The target is CbiX, a cobalamin (vitamin B12) biosynthesis protein from Thiotrichales, or possibly one domain of it: MQALLIIAHGSRRPESNDEIRALARKVAAQSGDTYSHVSSAFLELAEPSIPNGIQQCINQGATSVTIMPFFLSAGRHVVNDVPELVREKQREHPNIQIRMAPYLGVSSLMPELILQSATTACNCTGADCTYPACLTG

The starting binder was a helical miniprotein of 81 residues: SAREELYRDIENIRQMIRDFKEKADGMSMEEREEAIRQIRKALYKVFSVGSVKLPGSKEFKDKYLNLYDRIEELEKRYLGQ

The site centred on a target loop running from L43 to S49, where the greasy L43, L45 and A46 mix with the acidic E44 and E47. Around it lay target R12, N52 and a helical stretch bearing R76, D81 and E84. Binder helix 2 met both the loop and that stretch, while helix 3 faced target E44, L45 and R12. All structures and binding effects here are computed, not measured, and may be mistaken. Each step began from the best design so far, called the parent sequence.

The first step, Y64->F in binder helix 3, was predicted to be very harmful. Tyrosine had rested against target L45 and hydrogen bonded to its backbone, whereas phenylalanine hardly reached it. The side chains differ only by a hydroxyl, so that bond probably also held the ring in place. The parent sequence kept Y64.

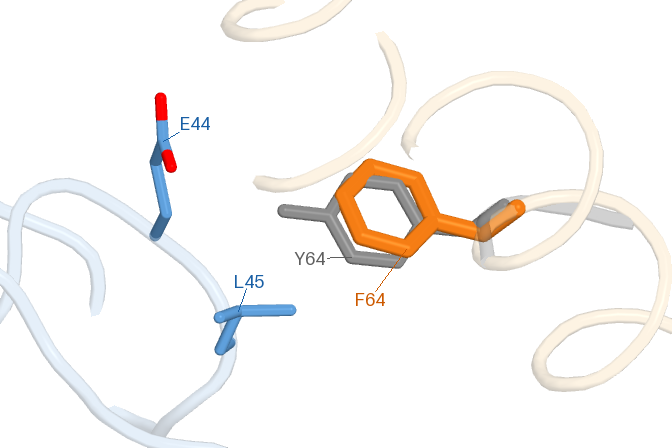
Y64->F beside target E44 and L45, with the old side chain in gray, the new one in orange and target residues in blue. These views use one predicted model apiece and draw its polar contacts as dashes; the discussion ignores those that don't recur across predictions.

With Y44->I in helix 2, predicted binding was weaker. Tyrosine had lain against target L43, E44, D81 and L85, with a hydrogen bond to D81. Isoleucine retained only the leucine contacts, suggesting that a purely hydrophobic side chain served just part of this mixed surface. The change was dropped.

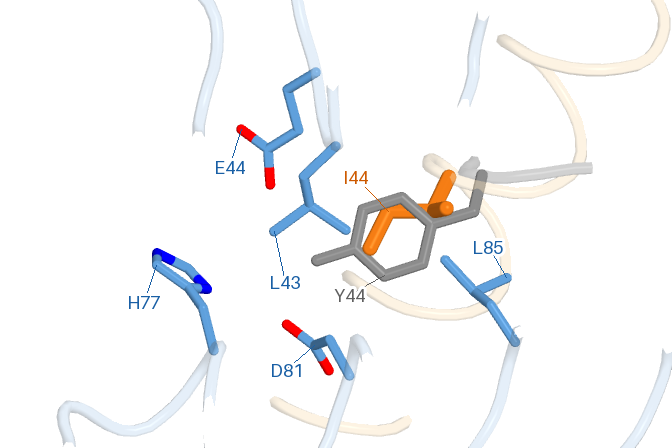
Y44->I among target L43, E44, H77, D81 and L85.

The next step combined R37->K, R40->E, F47->P and Y64->D, and predicted binding was much weaker. The variant could not be placed reliably on the target and was discarded. In the parent sequence, R37 had paired with target E84, R40 had sat near target R76, F47 had covered target E44, A46 and S49, and Y64 had held target L45. A proline within helix 2 and the loss of Y64 are both plausible causes, but their effects cannot be separated.

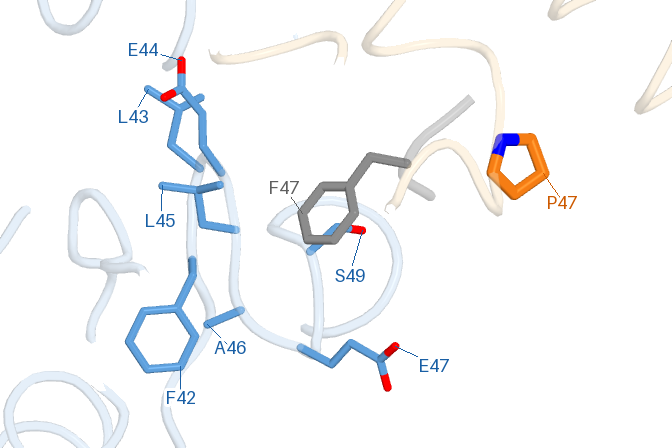
F47->P laid onto the parent's pose, near target E44, A46 and S49.

Together, Y44->H, F47->I, S51->N and Q81->N were predicted to be very harmful, and none was kept. No dependable binding arrangement emerged. Binder S51 had touched target E47, and the terminal Q81 had only grazed target R76. Shrinking the aromatic residues at binder positions 44 and 47 may have removed much of the packing against the target loop.

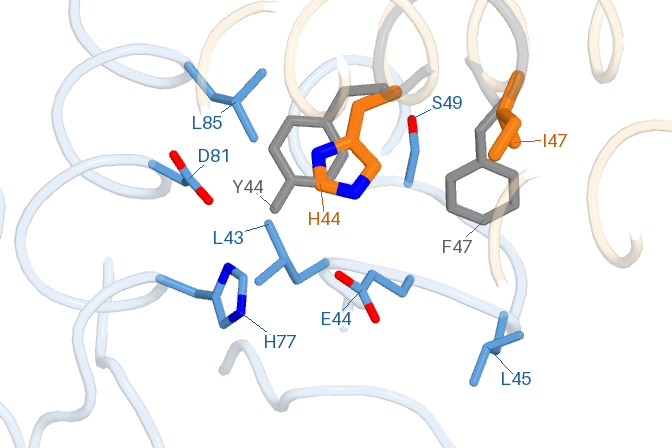
Y44->H and F47->I laid onto the parent's pose, near target L43, E44, S49 and D81.

S51->F, in helix 2, greatly weakened predicted binding. The small serine had fitted against target E47, but with phenylalanine the binder's position became uncertain. A rigid, nonpolar ring may be hard to accommodate at this polar edge of the loop. Serine stayed.

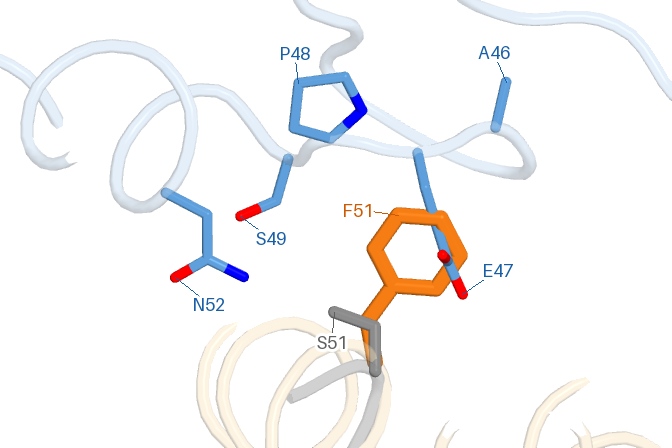
S51->F laid onto the parent's pose, beside target E47, P48, S49 and N52.

The charge reversal K41->E, also in helix 2, was predicted to do severe harm. Lysine had formed salt bridges with target E84 and E88, and the variant had no convincing docked structure. Glutamate would face those same acids, making repulsion a likely explanation. The parent sequence was unchanged.

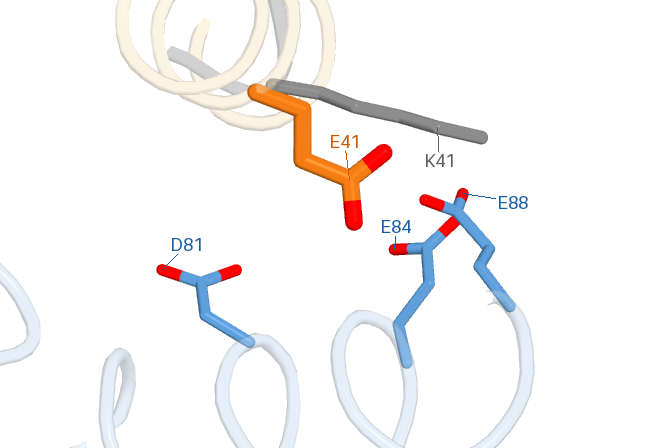
K41->E laid onto the parent's pose, facing target D81, E84 and E88.

After Y44->R, predicted binding was stronger. Arginine still lay along target L43, E44 and D81, and now formed salt bridges with both acids. The contact with target L85 disappeared, and binder F47 lost its packing against target E44 and S49. The gain apparently outweighed these losses: arginine offers a hydrocarbon stem for the leucine and a positive tip for the carboxylates, which isoleucine could not do. This variant became the parent sequence.

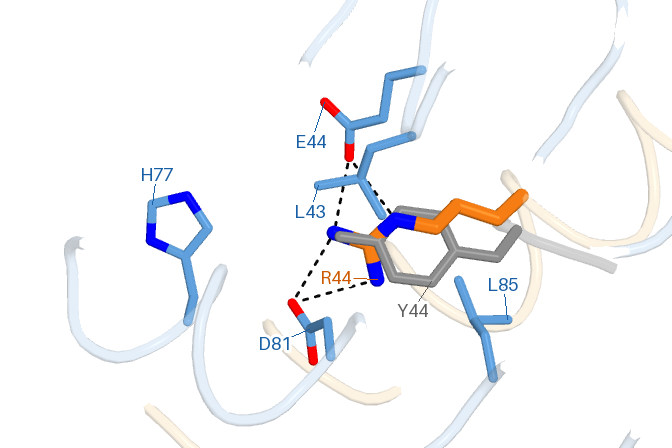
Y44->R among target L43, E44, H77, D81 and L85.

A step joining R37->N, R44->Q, S51->Y and Y68->N made predicted binding far weaker and was not retained. Its placement was too uncertain for new contacts to be read. Binder R37 had only brushed target D81, but R44 had supplied salt bridges, S51 had hydrogen bonded to target N52, and Y68 had bonded to target E44 while leaning on L45. Disturbing any of these could have contributed.

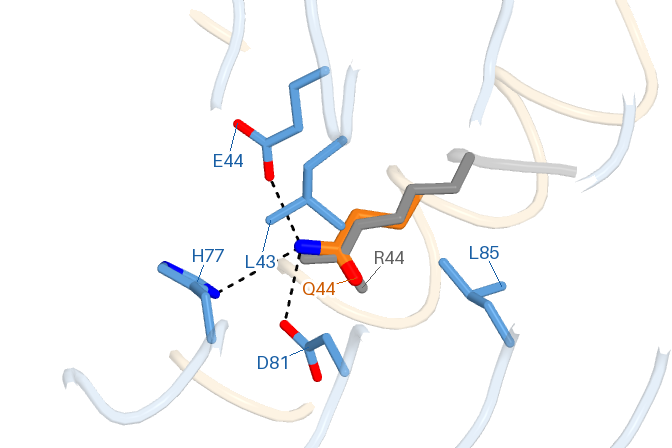
R44->Q near target L43, E44 and D81.

The set K41->T, K61->R, Y64->F and L65->F was predicted to be very harmful. The new F65 did gain packing against target R12 and L45, while position 61 remained without a lasting contact. However, T41 lost the salt bridges to target E84 and E88, F64 lost the backbone bond to target L45, and binder E72 parted from target R12. Y64->F had been damaging alone, so it probably explains some of the decline. The set was rejected.

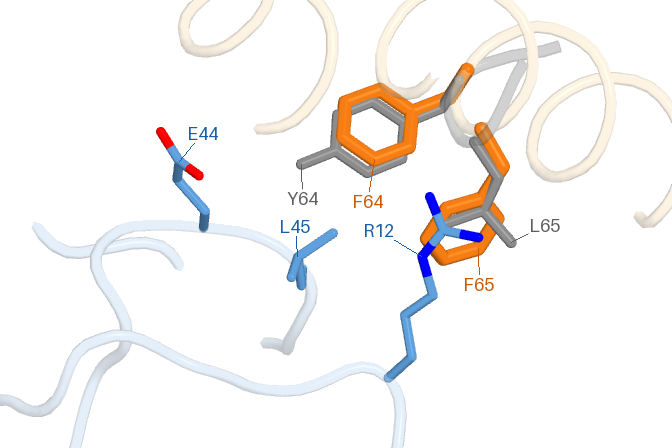
Y64->F and L65->F beside target R12, E44 and L45.

S51->E was predicted to be helpful. Serine had touched target E47 and hydrogen bonded to N52. Glutamate preserved both interactions, added packing against target P48 and N52, and hydrogen bonded to the side chain and backbone of target S49. Binder F47 also regained its contact with S49. These gains seem to have offset the nearby negative charge of target E47. Unlike an aromatic ring, a flexible chain with a carboxylate tip can adjust to reach several hydrogen bond donors. E51 joined R44 in the parent sequence.

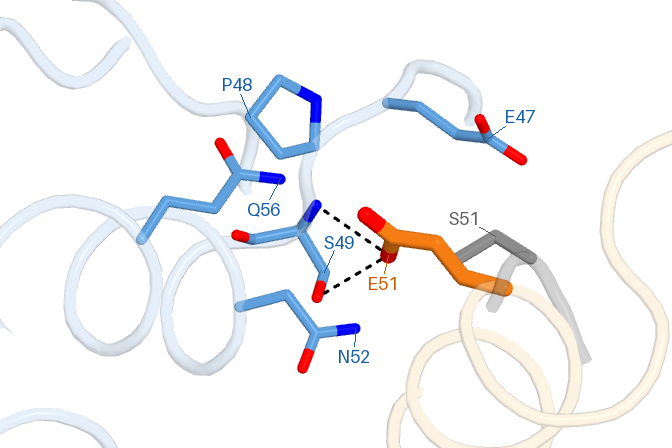
S51->E beside target E47, P48, S49 and N52.

V49->K left predicted binding about the same. Although this position lies in helix 2, neither valine nor lysine engaged the target consistently, and the change was not adopted at this step.

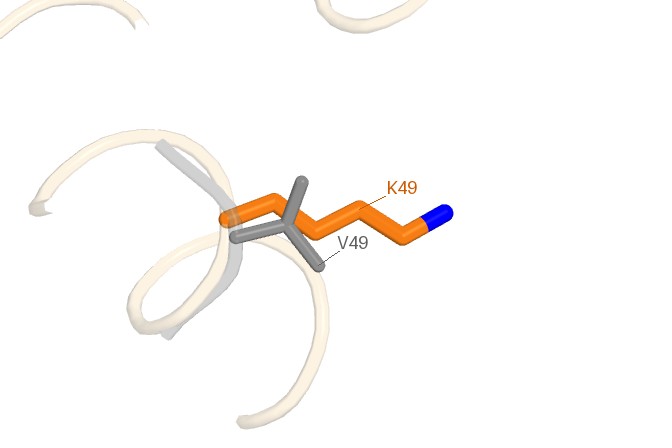
V49->K, with no target residue close enough to draw.

In helix 1, E4->D was predicted to be harmless. It shortened an acidic side chain that lay away from the target before and after. With nothing gained, E4 remained.

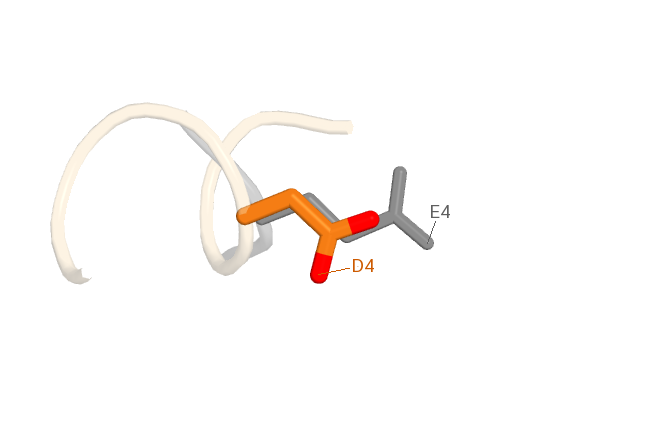
E4->D, with no target residue nearby.

For N12->S, also in helix 1, the predicted effect was neutral. Neither polar side chain had a stable partner on the target, and the parent sequence kept asparagine.

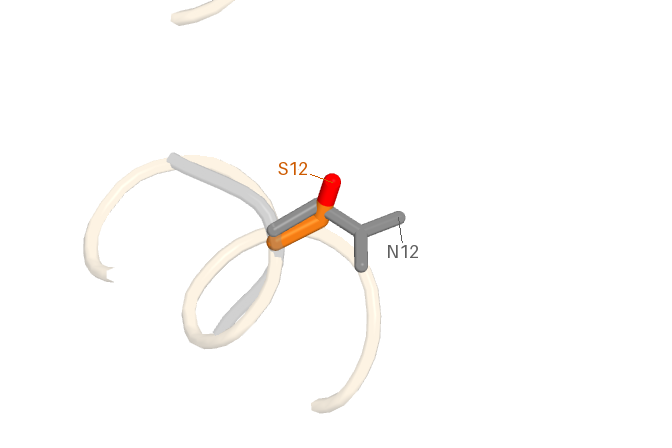
N12->S, with no target residue in range.

With D69->P in helix 3, predicted binding fell sharply. Aspartate had formed a salt bridge with target R12, which proline scarcely touched. The damage also spread: binder Y64 lost its hold on target L45, and binder S48 lost its hydrogen bond to target S49. Proline lacks the backbone NH that a helix needs, so it may have distorted helix 3 and shifted the binding face. D69 was retained.

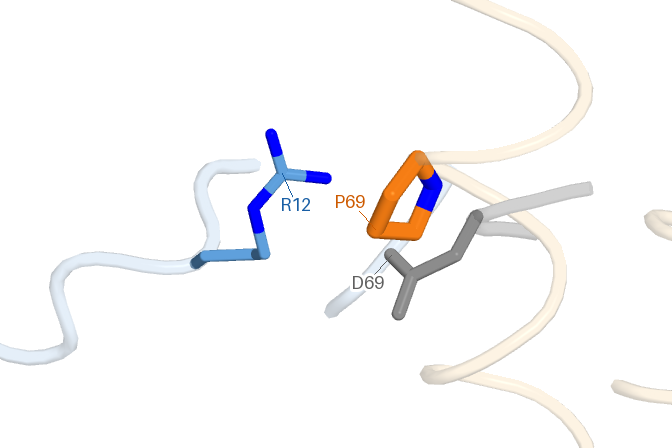
D69->P next to target R12.

K23->N made no appreciable difference to predicted binding. This helix 1 position had no persistent target contact with either residue, and the parent sequence stood.

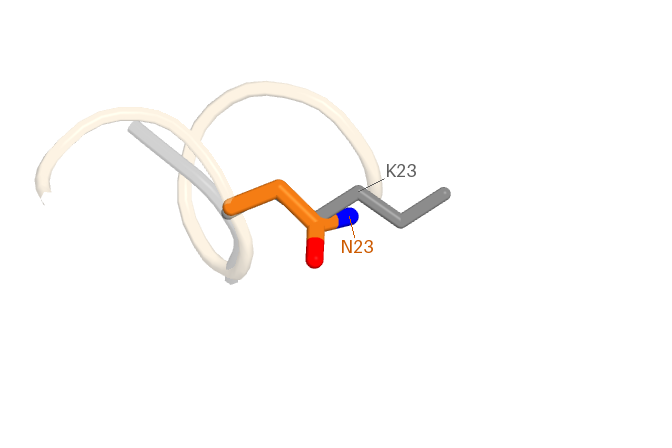
K23->N, with no target residue close by.

The combination of R37->H, V49->K, G50->Y and K76->E was predicted to be helpful and was carried forward. In the parent sequence, R37 had formed salt bridges with target D81 and E84. Histidine instead hydrogen bonded to target R76 and D81 and rested against R76, which a mostly neutral ring may approach more easily than another arginine can. Elsewhere, binder R40 gained packing against target E44, and binder E51 against target S49. Positions 49, 50 and 76 of the binder had no sustained target contact before or after. H37 offers the most visible explanation, but it was never tested alone, and indirect effects from the others remain possible.

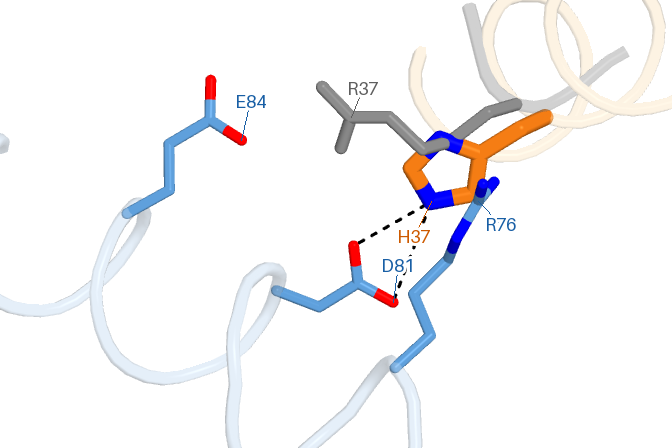
R37->H among target R76, D81 and E84.

That variant was the best overall, with predicted binding much stronger than at the start. It carried R37->H, Y44->R, V49->K, G50->Y, S51->E and K76->E: SAREELYRDIENIRQMIRDFKEKADGMSMEEREEAIHQIRKALRKVFSKYEVKLPGSKEFKDKYLNLYDRIEELEERYLGQ

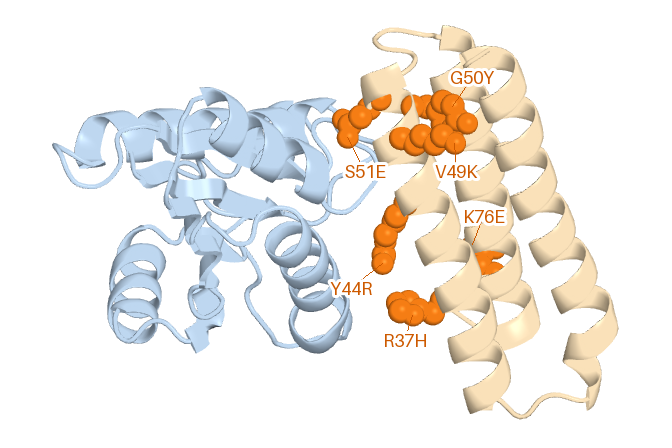
The final complex, with the target in pale blue, the binder in pale orange and side chains that differ from the start as orange spheres.

Against this target, the predictions favor a binder whose helix 2 brings positive charge to the acidic surface: K41 for target E84, and R44 for target E44 and D81, with its stem against L43. They also favor a flexible hydrogen bond acceptor, glutamate, at binder position 51 facing target S49 and N52, and a tyrosine at position 64 whose hydroxyl reaches the backbone of target L45. Less directly tested support came from binder F47 over the target loop, Y68 at target E44 and L45, D69 and E72 opposite target R12, and E34 and H37 near target R76.

The changes tried in helix 1 mattered little. What the predictions argue against is an acid at binder position 41, a purely hydrophobic residue at 44, an aromatic ring at 51, loss of the hydroxyl at 64, and proline within the helices that meet the target.